# Tuning an antibody Fv against an S1-like domain

The starting design was an antibody Fv modelled against an S1-like domain-containing protein from Verrucomicrobiales.

Target sequence: MFDDPPVRTIATIEKPVGPNLYHAALPNGKIVIAHLSKPLLEEQTTFEAGQQVHVELTPYDFDTARIMRLA

Starting design: VH: QVQLKQSGPGLVQPSQSLSITCTVSGFSLTDYNIHWVRQSPGKGLEWLGVIRDDGRAFYNTPFTSRLSINKDNSKSQVFFKMNSLQSNDTAIYYCARKDPLEGGDFLYWGQGTLVTVSA VL: DILLTQSPVILSVSPGERVSFSCRASQSVENVLHWYQQRTNGSPRLLIKYASVSVSGIPSRFSGSGSGTDFTLSINSVESEDIADYYCQQTLEGPFTFGAGTKLELK

A model of the two together, with the target as the first chain:
Amino acid sequence: MFDDPPVRTIATIEKPVGPNLYHAALPNGKIVIAHLSKPLLEEQTTFEAGQQVHVELTPYDFDTARIMRLA
Amino acid sequence: QVQLKQSGPGLVQPSQSLSITCTVSGFSLTDYNIHWVRQSPGKGLEWLGVIRDDGRAFYNTPFTSRLSINKDNSKSQVFFKMNSLQSNDTAIYYCARKDPLEGGDFLYWGQGTLVTVSA
Amino acid sequence: DILLTQSPVILSVSPGERVSFSCRASQSVENVLHWYQQRTNGSPRLLIKYASVSVSGIPSRFSGSGSGTDFTLSINSVESEDIADYYCQQTLEGPFTFGAGTKLELK
Repeated sequence: MFDDPPVRTIATIEKPVGPNLYHAALPNGKIVIAHLSKPLLEEQTTFEAGQQVHVELTPYDFDTARIMRLA
Repeated sequence: QVQLKQSGPGLVQPSQSLSITCTVSGFSLTDYNIHWVRQSPGKGLEWLGVIRDDGRAFYNTPFTSRLSINKDNSKSQVFFKMNSLQSNDTAIYYCARKDPLEGGDFLYWGQGTLVTVSA
Repeated sequence: DILLTQSPVILSVSPGERVSFSCRASQSVENVLHWYQQRTNGSPRLLIKYASVSVSGIPSRFSGSGSGTDFTLSINSVESEDIADYYCQQTLEGPFTFGAGTKLELK
């Protein structure tokens, strides 16, 4: 169950909502909280509204996205 | 306003089943996941599982054989059932919801249901 | 499972003092670490999300810091209403796990 592969998709950044946190829209229009993966945290990467990013979500909690990289 | 209200038994005999209903208001179960957490003297706060907005349930490994979580979206109710209770299952059981737009983990909690398994 | 170790077990303080709570993870949880307060007979109350992000309605005296494996919750001037148990939680990976808590009490 927890060893299942993550769900991978592309989300659109809507706005920052705190340090290293964003609202992002999934392809179906659902807005989720999106946080930076470890490499992006270490690089202090920031994103702007409208940018598309690759995200990973867990199947058991499908409302929080981990941002992997710019799409 | 978001509320989670819990029901269920206070005293359970060994090997019996536990049933708790979490009734929600201020949101639809078709839009949010509901998680279950218990708090016991032996293991503290322990995540038990989740029922997703789409109705799929996921359970923490120790509970997969005896825990089931179901819901009725039209009644705004989530049903927690755990079988084969023993004394170390004595705990306060909570239902909880995240707020995806505010982030973080469990922002909203039920009031808790104290379950005592008699020795 | 990711183990969260909280220290100390008990903090005894006078009102107005600054206190800090430690949470250490057995492996990196990035910044996906949250802090809760639980008063006697109450449900847990979310204080800080994602290590350092304030939650609406929580007094500004609460702050959080850290990333990776080492995290701190601070109260810059303790008030009597802050007497409670404090827990950290990670939600980077399932199963979600909590620390064992730190009890804050008045001298």

Nothing was measured experimentally: all structures and binding effects are computational predictions. Antibody residues are marked HC (heavy chain) or LC (light chain), and unmarked residues belong to the target. Numbering runs sequentially along each chain and follows no antibody scheme.

Both chains met the target loop running from Thr58 to Asp63. HC Arg52 hydrogen-bonded to the Pro59 backbone, HC Phe58 and LC Phe96 lay against Tyr60, and HC Lys98 formed salt bridges with Asp61 and Asp63. Elsewhere, LC Tyr50 covered the strand residues Leu21 and His35, LC Glu30 paired with Arg66, and HC Trp47 and LC Pro95 touched Phe2.

## The heavy-chain loops and the light-chain rim

Trial 1 combined HC Pro100Ile with HC Gly103Met, and predicted binding weakened relative to the starting design. Isoleucine kept proline's contact with Asp63 and reached target Val32 and Ile33, but HC Lys98 lost its salt bridge to Asp63. Methionine found no lasting partner where glycine had grazed Ile33. The lost charge pair may have outweighed the added packing.

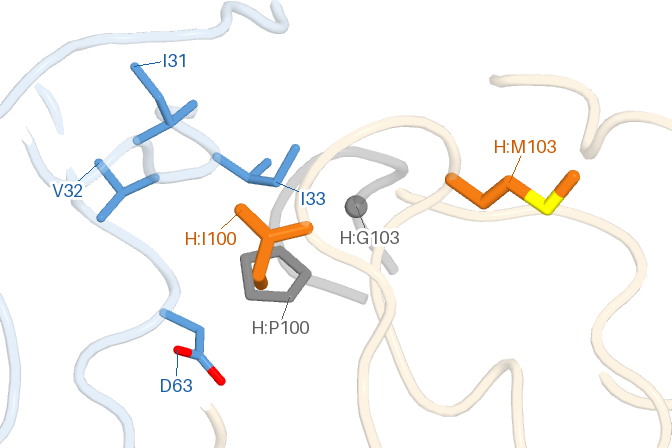
HC Pro100Ile and HC Gly103Met, with old side chains gray, new ones orange, and target Ile31, Val32, Ile33 and Asp63 blue. Dashes in these pictures mark polar contacts in a single prediction; the discussion ignores those that don't recur across predictions.

For the trial 2 variant, HC Arg52His with HC Gly103Lys, computed affinity was far lower than at the start. Arginine had bonded to Pro59 and leaned on Tyr60, a reach that histidine may lack. The variant could not be placed reliably on the target, so the cause remained uncertain.

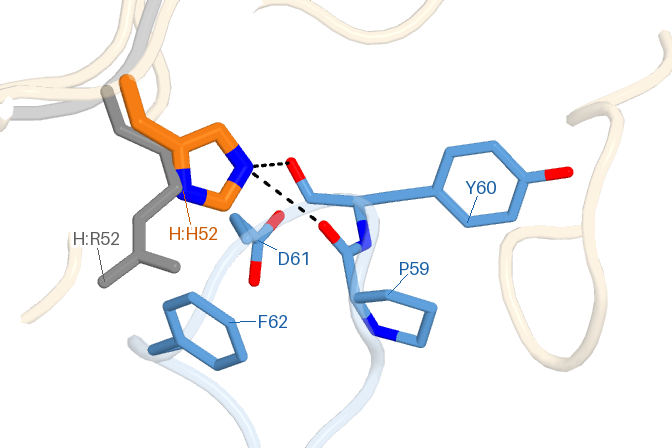
The site of HC Arg52His, with target Pro59, Tyr60, Asp61 and Phe62.

The trial 3 mutant, HC Asp31Glu with LC Val55Leu, was expected to bind much as the starting design did. Neither position held a lasting target contact before or after these conservative changes, and neither change was kept.

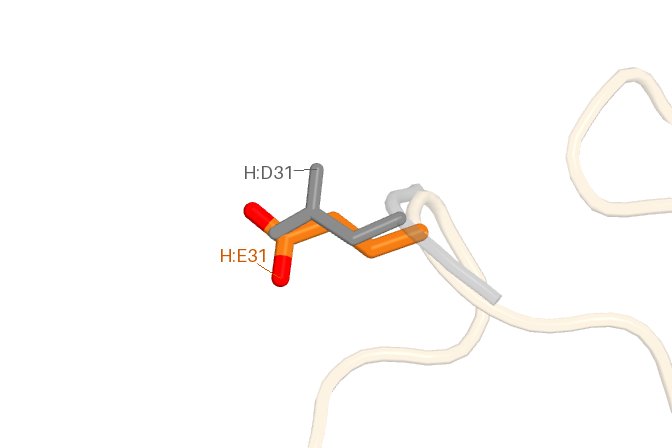
HC Asp31Glu, with no target residue near enough to draw.

Trial 4 paired HC Asp31Ser with LC Asn31Gln, and predicted binding improved over the start. Asparagine had rested against Leu41, whereas the longer glutamine hydrogen-bonded to the Pro19 backbone. HC position 31 stayed out of steady contact, making glutamine the likelier contributor, although it was not tested alone. Both changes were carried forward.

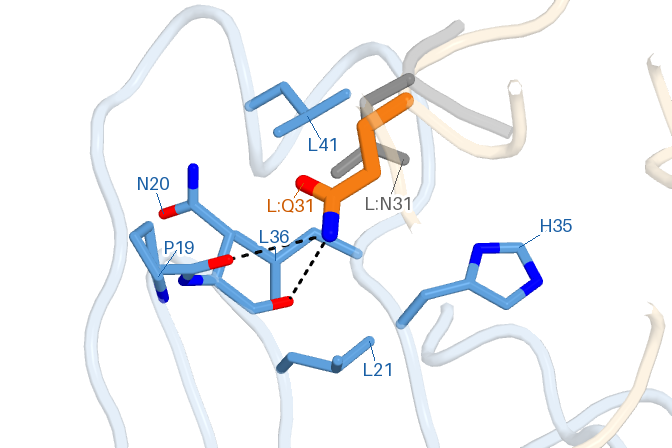
LC Asn31Gln among target Pro19, Asn20, Leu21 and Leu41.

## The aromatic contacts and the strand face

With HC Asp53Gln and LC Phe96Met in trial 5, modelled affinity was lower than for the best design so far. The phenylalanine ring had lain against Tyr60 and Asp61, but methionine only skimmed Tyr60. Glutamine also gave up aspartate's faint contact with Lys30. A flexible chain probably replaced the flat ring poorly, though the lost charge could also have mattered.

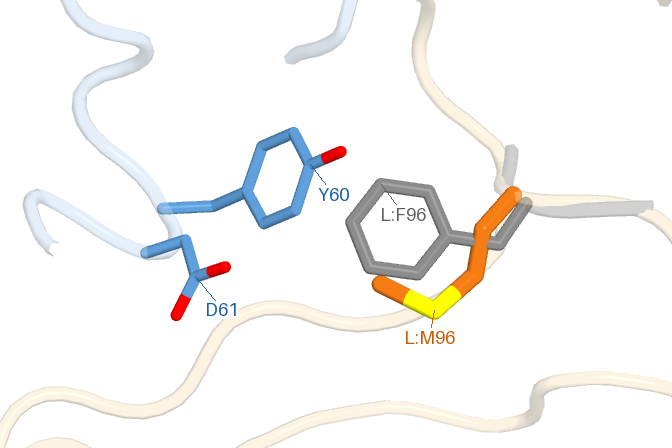
LC Phe96Met beside target Tyr60 and Asp61.

Trial 6's mutant, LC Tyr50Phe with LC Pro95Met, was predicted to bind about as well as the best design so far. Phenylalanine preserved the contacts with Leu21, Ile33 and His35 and added Thr64, while methionine took over proline's contact with Phe2. The tyrosine hydroxyl seemed dispensable here, but the pair was not adopted.

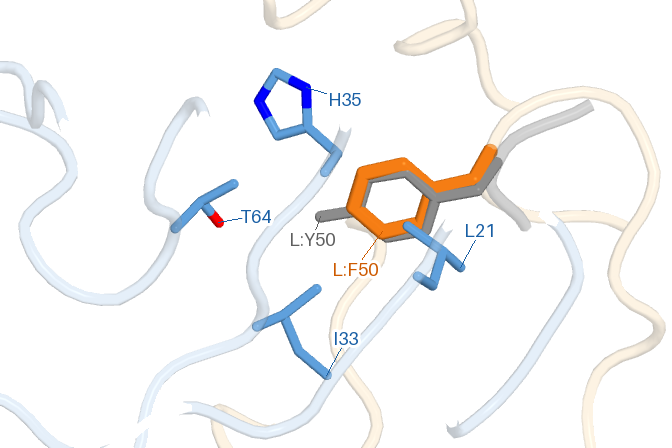
LC Tyr50Phe against target Leu21, Ile33, His35 and Thr64.

Trial 7 introduced LC Tyr50Ser and LC Leu92Tyr, and predicted binding weakened sharply against the best design so far. No dependable arrangement of the complex emerged. Serine removed the ring covering Leu21, Ile33 and His35, a plausible cost, while tyrosine added bulk where leucine had only brushed His35 and Arg66. Their effects could not be separated.

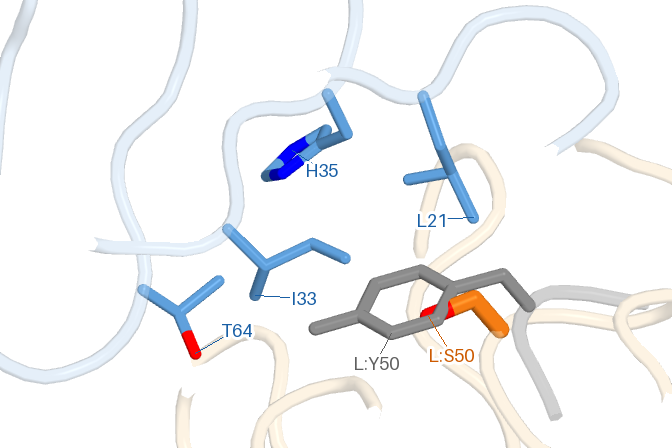
The site of LC Tyr50Ser, with target Leu21, Ile33, His35 and Thr64.

For HC Leu101Val with LC Lys49Ser, in trial 8, computed affinity was higher than for the best design so far. Leucine had contacted Ile31, whereas valine just reached His23, and LC framework position 49 made no steady contact in either form. Elsewhere, HC Val50 met Tyr60 and LC Tyr50 hydrogen-bonded to Thr64, so the smaller side chains may have helped indirectly by letting the interface settle. Both changes were kept.

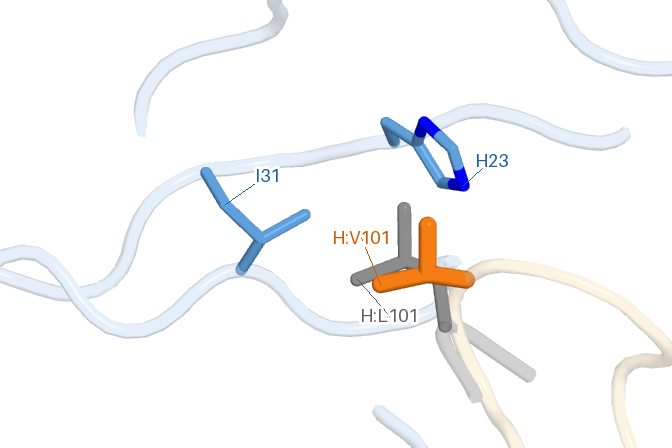
HC Leu101Val near target His23 and Ile31.

## Around target Tyr60 and Arg66

The trial 9 mutant, HC Phe58Val with LC Leu92His, was expected to bind less tightly than the best design so far. Valine retained Met1 and Tyr60 but lost Pro59, and LC Phe96 lost Asp61. Histidine hydrogen-bonded to Arg66, as did HC Asn33 to the Asp61 backbone and Asp63. These polar gains apparently could not repay the thinner aromatic packing.

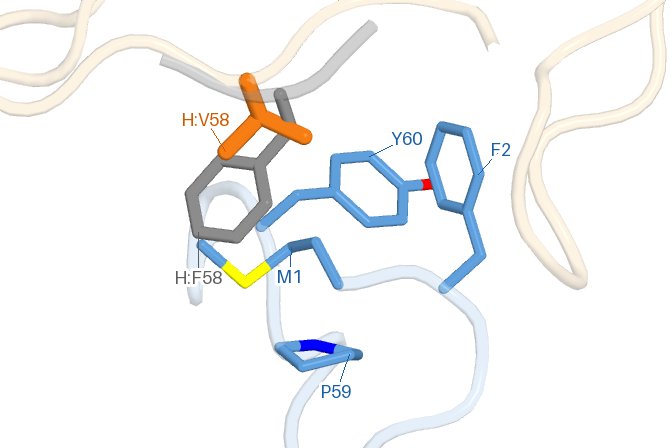
HC Phe58Val with target Met1, Phe2, Pro59 and Tyr60.

Trial 10 made HC Arg52Ile and LC Leu92Gln, and modelled binding weakened relative to the best design so far. Isoleucine touched Tyr60 but gave up arginine's Phe62 contact and, having no side-chain donor, its bond to Pro59. LC Tyr50 also left His35. Glutamine bonded to Arg66, which again seemed insufficient compensation.

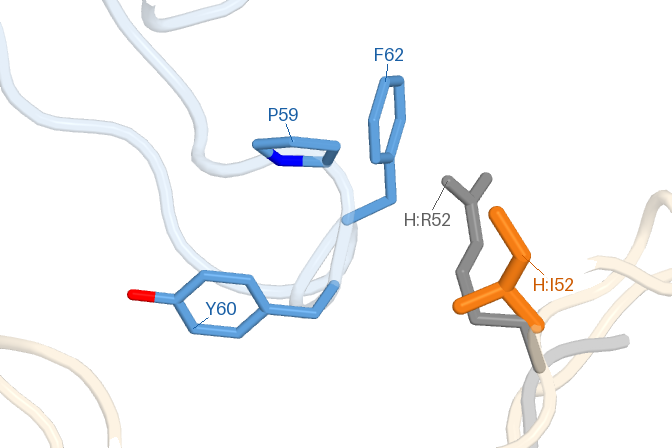
HC Arg52Ile beside target Pro59, Tyr60 and Phe62.

For trial 11, HC Arg52Met with LC Gly94Tyr, predicted affinity was far lower than for the best design so far. Glycine had offered a backbone hydrogen bond to Tyr60; tyrosine bonded to that residue's backbone and spread across Phe2, Thr58, Tyr60 and Asp61. Methionine met Tyr60 and Asp61 but lost the Pro59 bond, and HC Phe58 slipped off Met1 and Pro59. Those losses may have dominated, but neither change was isolated.

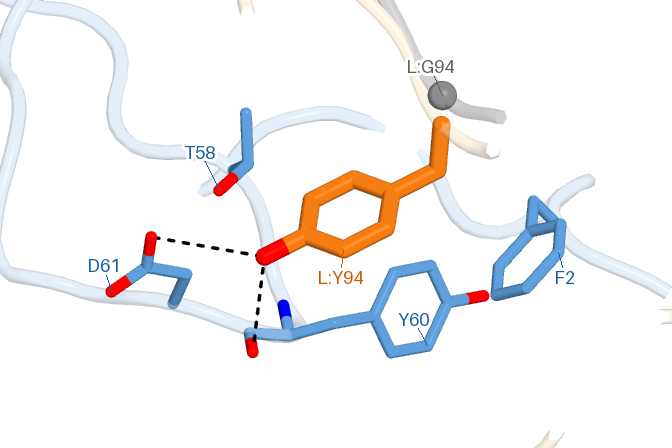
LC Gly94Tyr among target Phe2, Thr58, Tyr60 and Asp61.

Trial 12's mutant, HC Asp53Ser with LC Leu92Phe, was predicted to bind much like the best design so far. Serine dropped the marginal Lys30 contact, while phenylalanine met Arg66 more fully than leucine had. HC Arg56 gained a salt bridge to Asp4, and HC Phe58 lost Met1. The new contacts brought no clear benefit, and the pair was set aside.

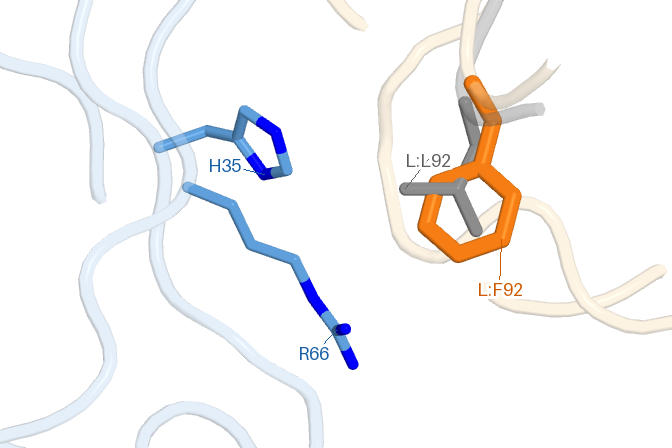
LC Leu92Phe near target His35 and Arg66.

## The acidic loop and its surroundings

Trial 13 joined HC Pro100Arg to LC Gly94Tyr, and predicted binding improved over the best design so far. Where proline had simply touched Asp63, arginine formed a salt bridge, despite the nearby positive charge of Lys30, and its backbone bonded to His23. Tyrosine again covered Phe2, Thr58, Tyr60 and Asp61, now hydrogen-bonding to Asp61 with HC Arg52 still present. The contrast with trial 11 suggested that the tyrosine's partners mattered. Both changes were carried forward.

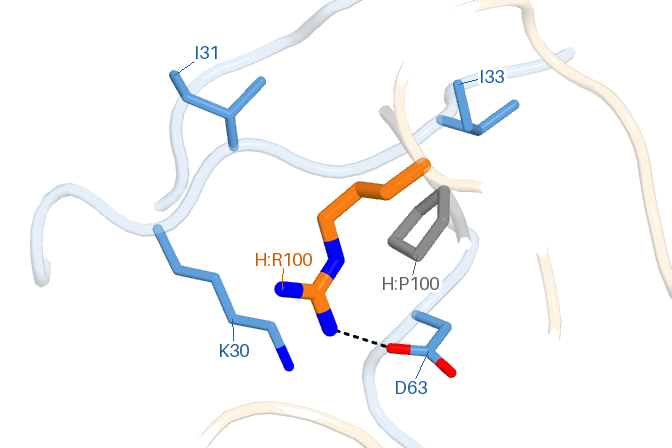
HC Pro100Arg with target Lys30, Ile31, Ile33 and Asp63.

With HC Arg52Phe and HC Lys98Asn in trial 14, computed affinity fell far below that of the best design so far. Arginine had bonded to Pro59 and lain along Tyr60, Asp61 and Phe62, while lysine had paired with Asp61. The variant yielded no trustworthy placement, but removing positive charges facing an acidic loop was a likely cause.

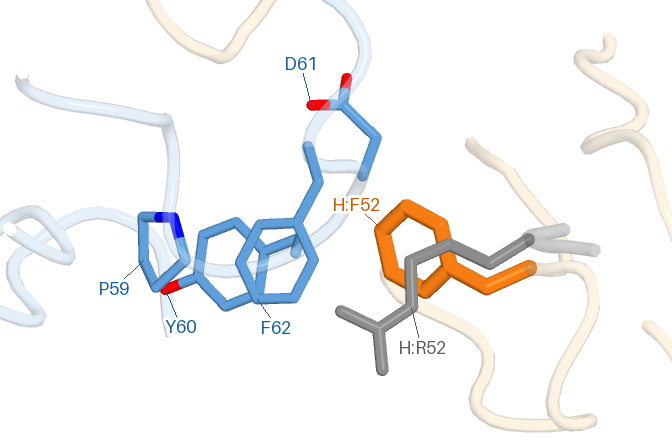
The site of HC Arg52Phe, with target Pro59, Tyr60, Asp61 and Phe62.

The trial 15 mutant, LC Val53Phe with LC Leu92Val, was expected to bind far less tightly than the best design so far. Phenylalanine added Val17 to the existing Gly18 and Leu21 contacts, and the new valine only grazed Thr58 and Arg66. Hydrogen bonds disappeared between HC Arg52 and Pro59, LC Glu30 and Lys38, and LC Gln31 and Asn20. Such scattered losses suggested that the Fv had shifted, perhaps to accommodate the ring.

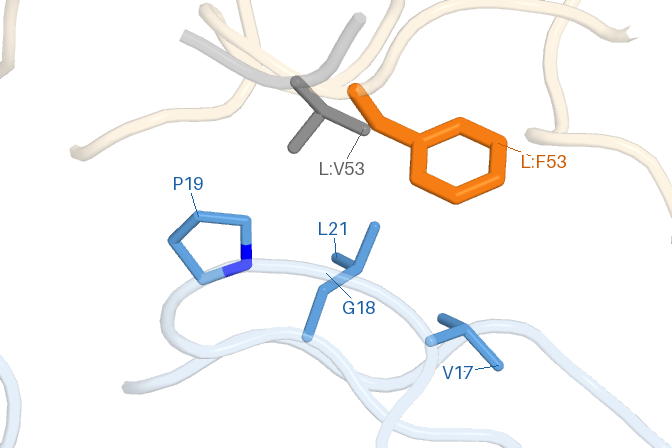
LC Val53Phe against target Val17, Gly18, Pro19 and Leu21.

Trial 16 brought HC Arg52Thr and HC Gly103Glu, and modelled binding weakened greatly relative to the best design so far. Threonine scarcely reached Tyr60, and glutamate found no partner where glycine had skimmed Val17, Leu21 and Ile33. HC Lys98 lost its Asp61 salt bridge and HC Arg100 its His23 bond, suggesting a disturbed third heavy-chain loop.

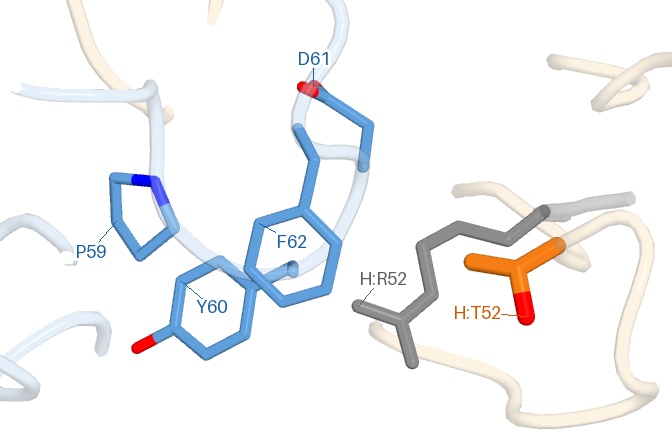
HC Arg52Thr beside target Pro59, Tyr60, Asp61 and Phe62.

For trial 17, HC Arg52Thr with LC Tyr94Gly, predicted affinity was similar to that of the best design so far, which was retained. Threonine made only slight contact with Pro59 and Tyr60, but glycine restored its backbone bond to Tyr60, HC Asp53 paired with Lys30, and HC Phe58 regained Met1. HC Arg52 thus appeared replaceable in this setting. The large predicted loss in trial 16 may have come from the glutamate, or from removing the arginine while LC Tyr94 remained.

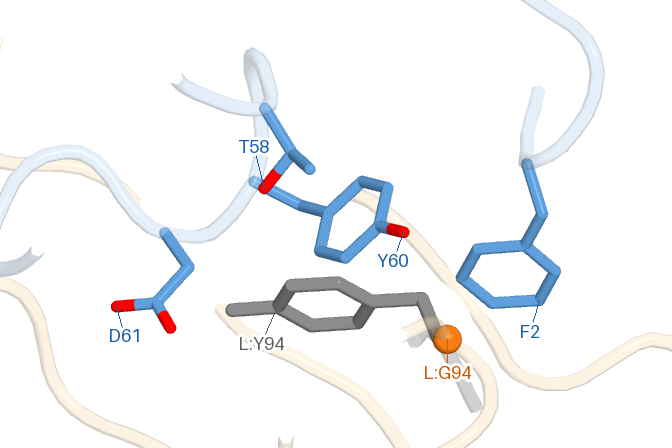
LC Tyr94Gly with target Phe2, Thr58, Tyr60 and Asp61.

Trial 18's mutant, HC Glu102Gly with LC Tyr94His, was expected to bind about as tightly as the best design so far. Histidine kept Phe2, Thr58 and Tyr60 but lost Asp61, while glycine traded glutamate's faint Val17 contact for a backbone bond to His23. The Asp63 salt bridge passed from HC Arg100 to HC Lys98. These exchanges seemed to balance, and neither change was kept.

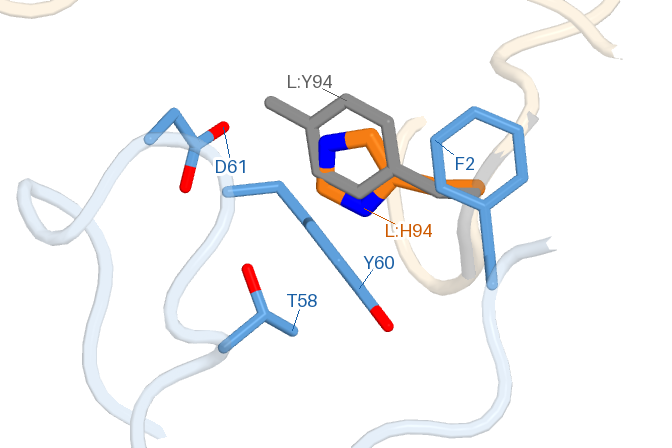
LC Tyr94His with target Phe2, Thr58, Tyr60 and Asp61.

## The whole interface

The best design overall came from trial 13. It had a confidently modelled interface and was predicted to bind far better than the start. It carried HC Asp31Ser, HC Pro100Arg, HC Leu101Val, LC Asn31Gln, LC Lys49Ser and LC Gly94Tyr.

Final design: VH: QVQLKQSGPGLVQPSQSLSITCTVSGFSLTSYNIHWVRQSPGKGLEWLGVIRDDGRAFYNTPFTSRLSINKDNSKSQVFFKMNSLQSNDTAIYYCARKDRVEGGDFLYWGQGTLVTVSA VL: DILLTQSPVILSVSPGERVSFSCRASQSVEQVLHWYQQRTNGSPRLLISYASVSVSGIPSRFSGSGSGTDFTLSINSVESEDIADYYCQQTLEYPFTFGAGTKLELK

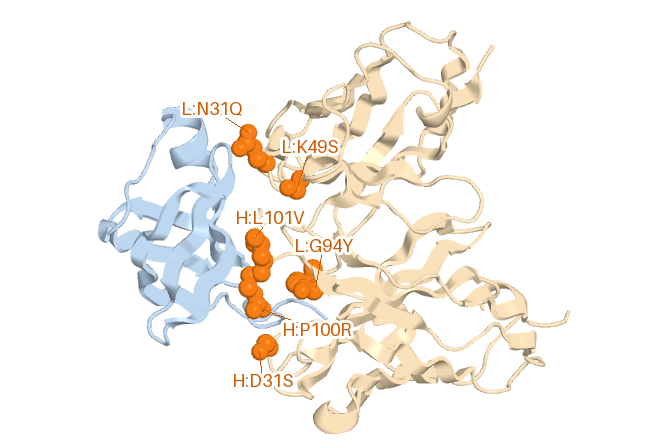
The final complex, with the target pale blue, the binder pale orange, and side chains that differ from the start as orange spheres.

The predictions favored positive side chains facing Asp61 and Asp63, supplied by HC Lys98 and HC Arg100, with HC Arg52 donating a hydrogen bond to the Pro59 backbone. They also favored aromatic rings around Tyr60 and Phe2, including HC Phe58, LC Phe96 and the unvaried HC Trp47. LC position 94 was more tolerant, accepting tyrosine, histidine or glycine with suitable partners.

On the strand face, the favored designs placed a tyrosine or phenylalanine ring at LC position 50, beside a compact LC Val53. At the rim they used the long amide of LC Gln31 and the unvaried acid LC Glu30, opposite Arg66.

Because changes came in pairs, the warnings remained inferences. The predictions argued against stripping rings from HC position 58 or LC positions 50 and 96, enlarging HC Gly103 or LC Val53, and replacing HC Arg52, which was tolerated only as threonine alongside LC Tyr94Gly. Extra contacts with Arg66 from LC position 92 never accompanied a predicted gain.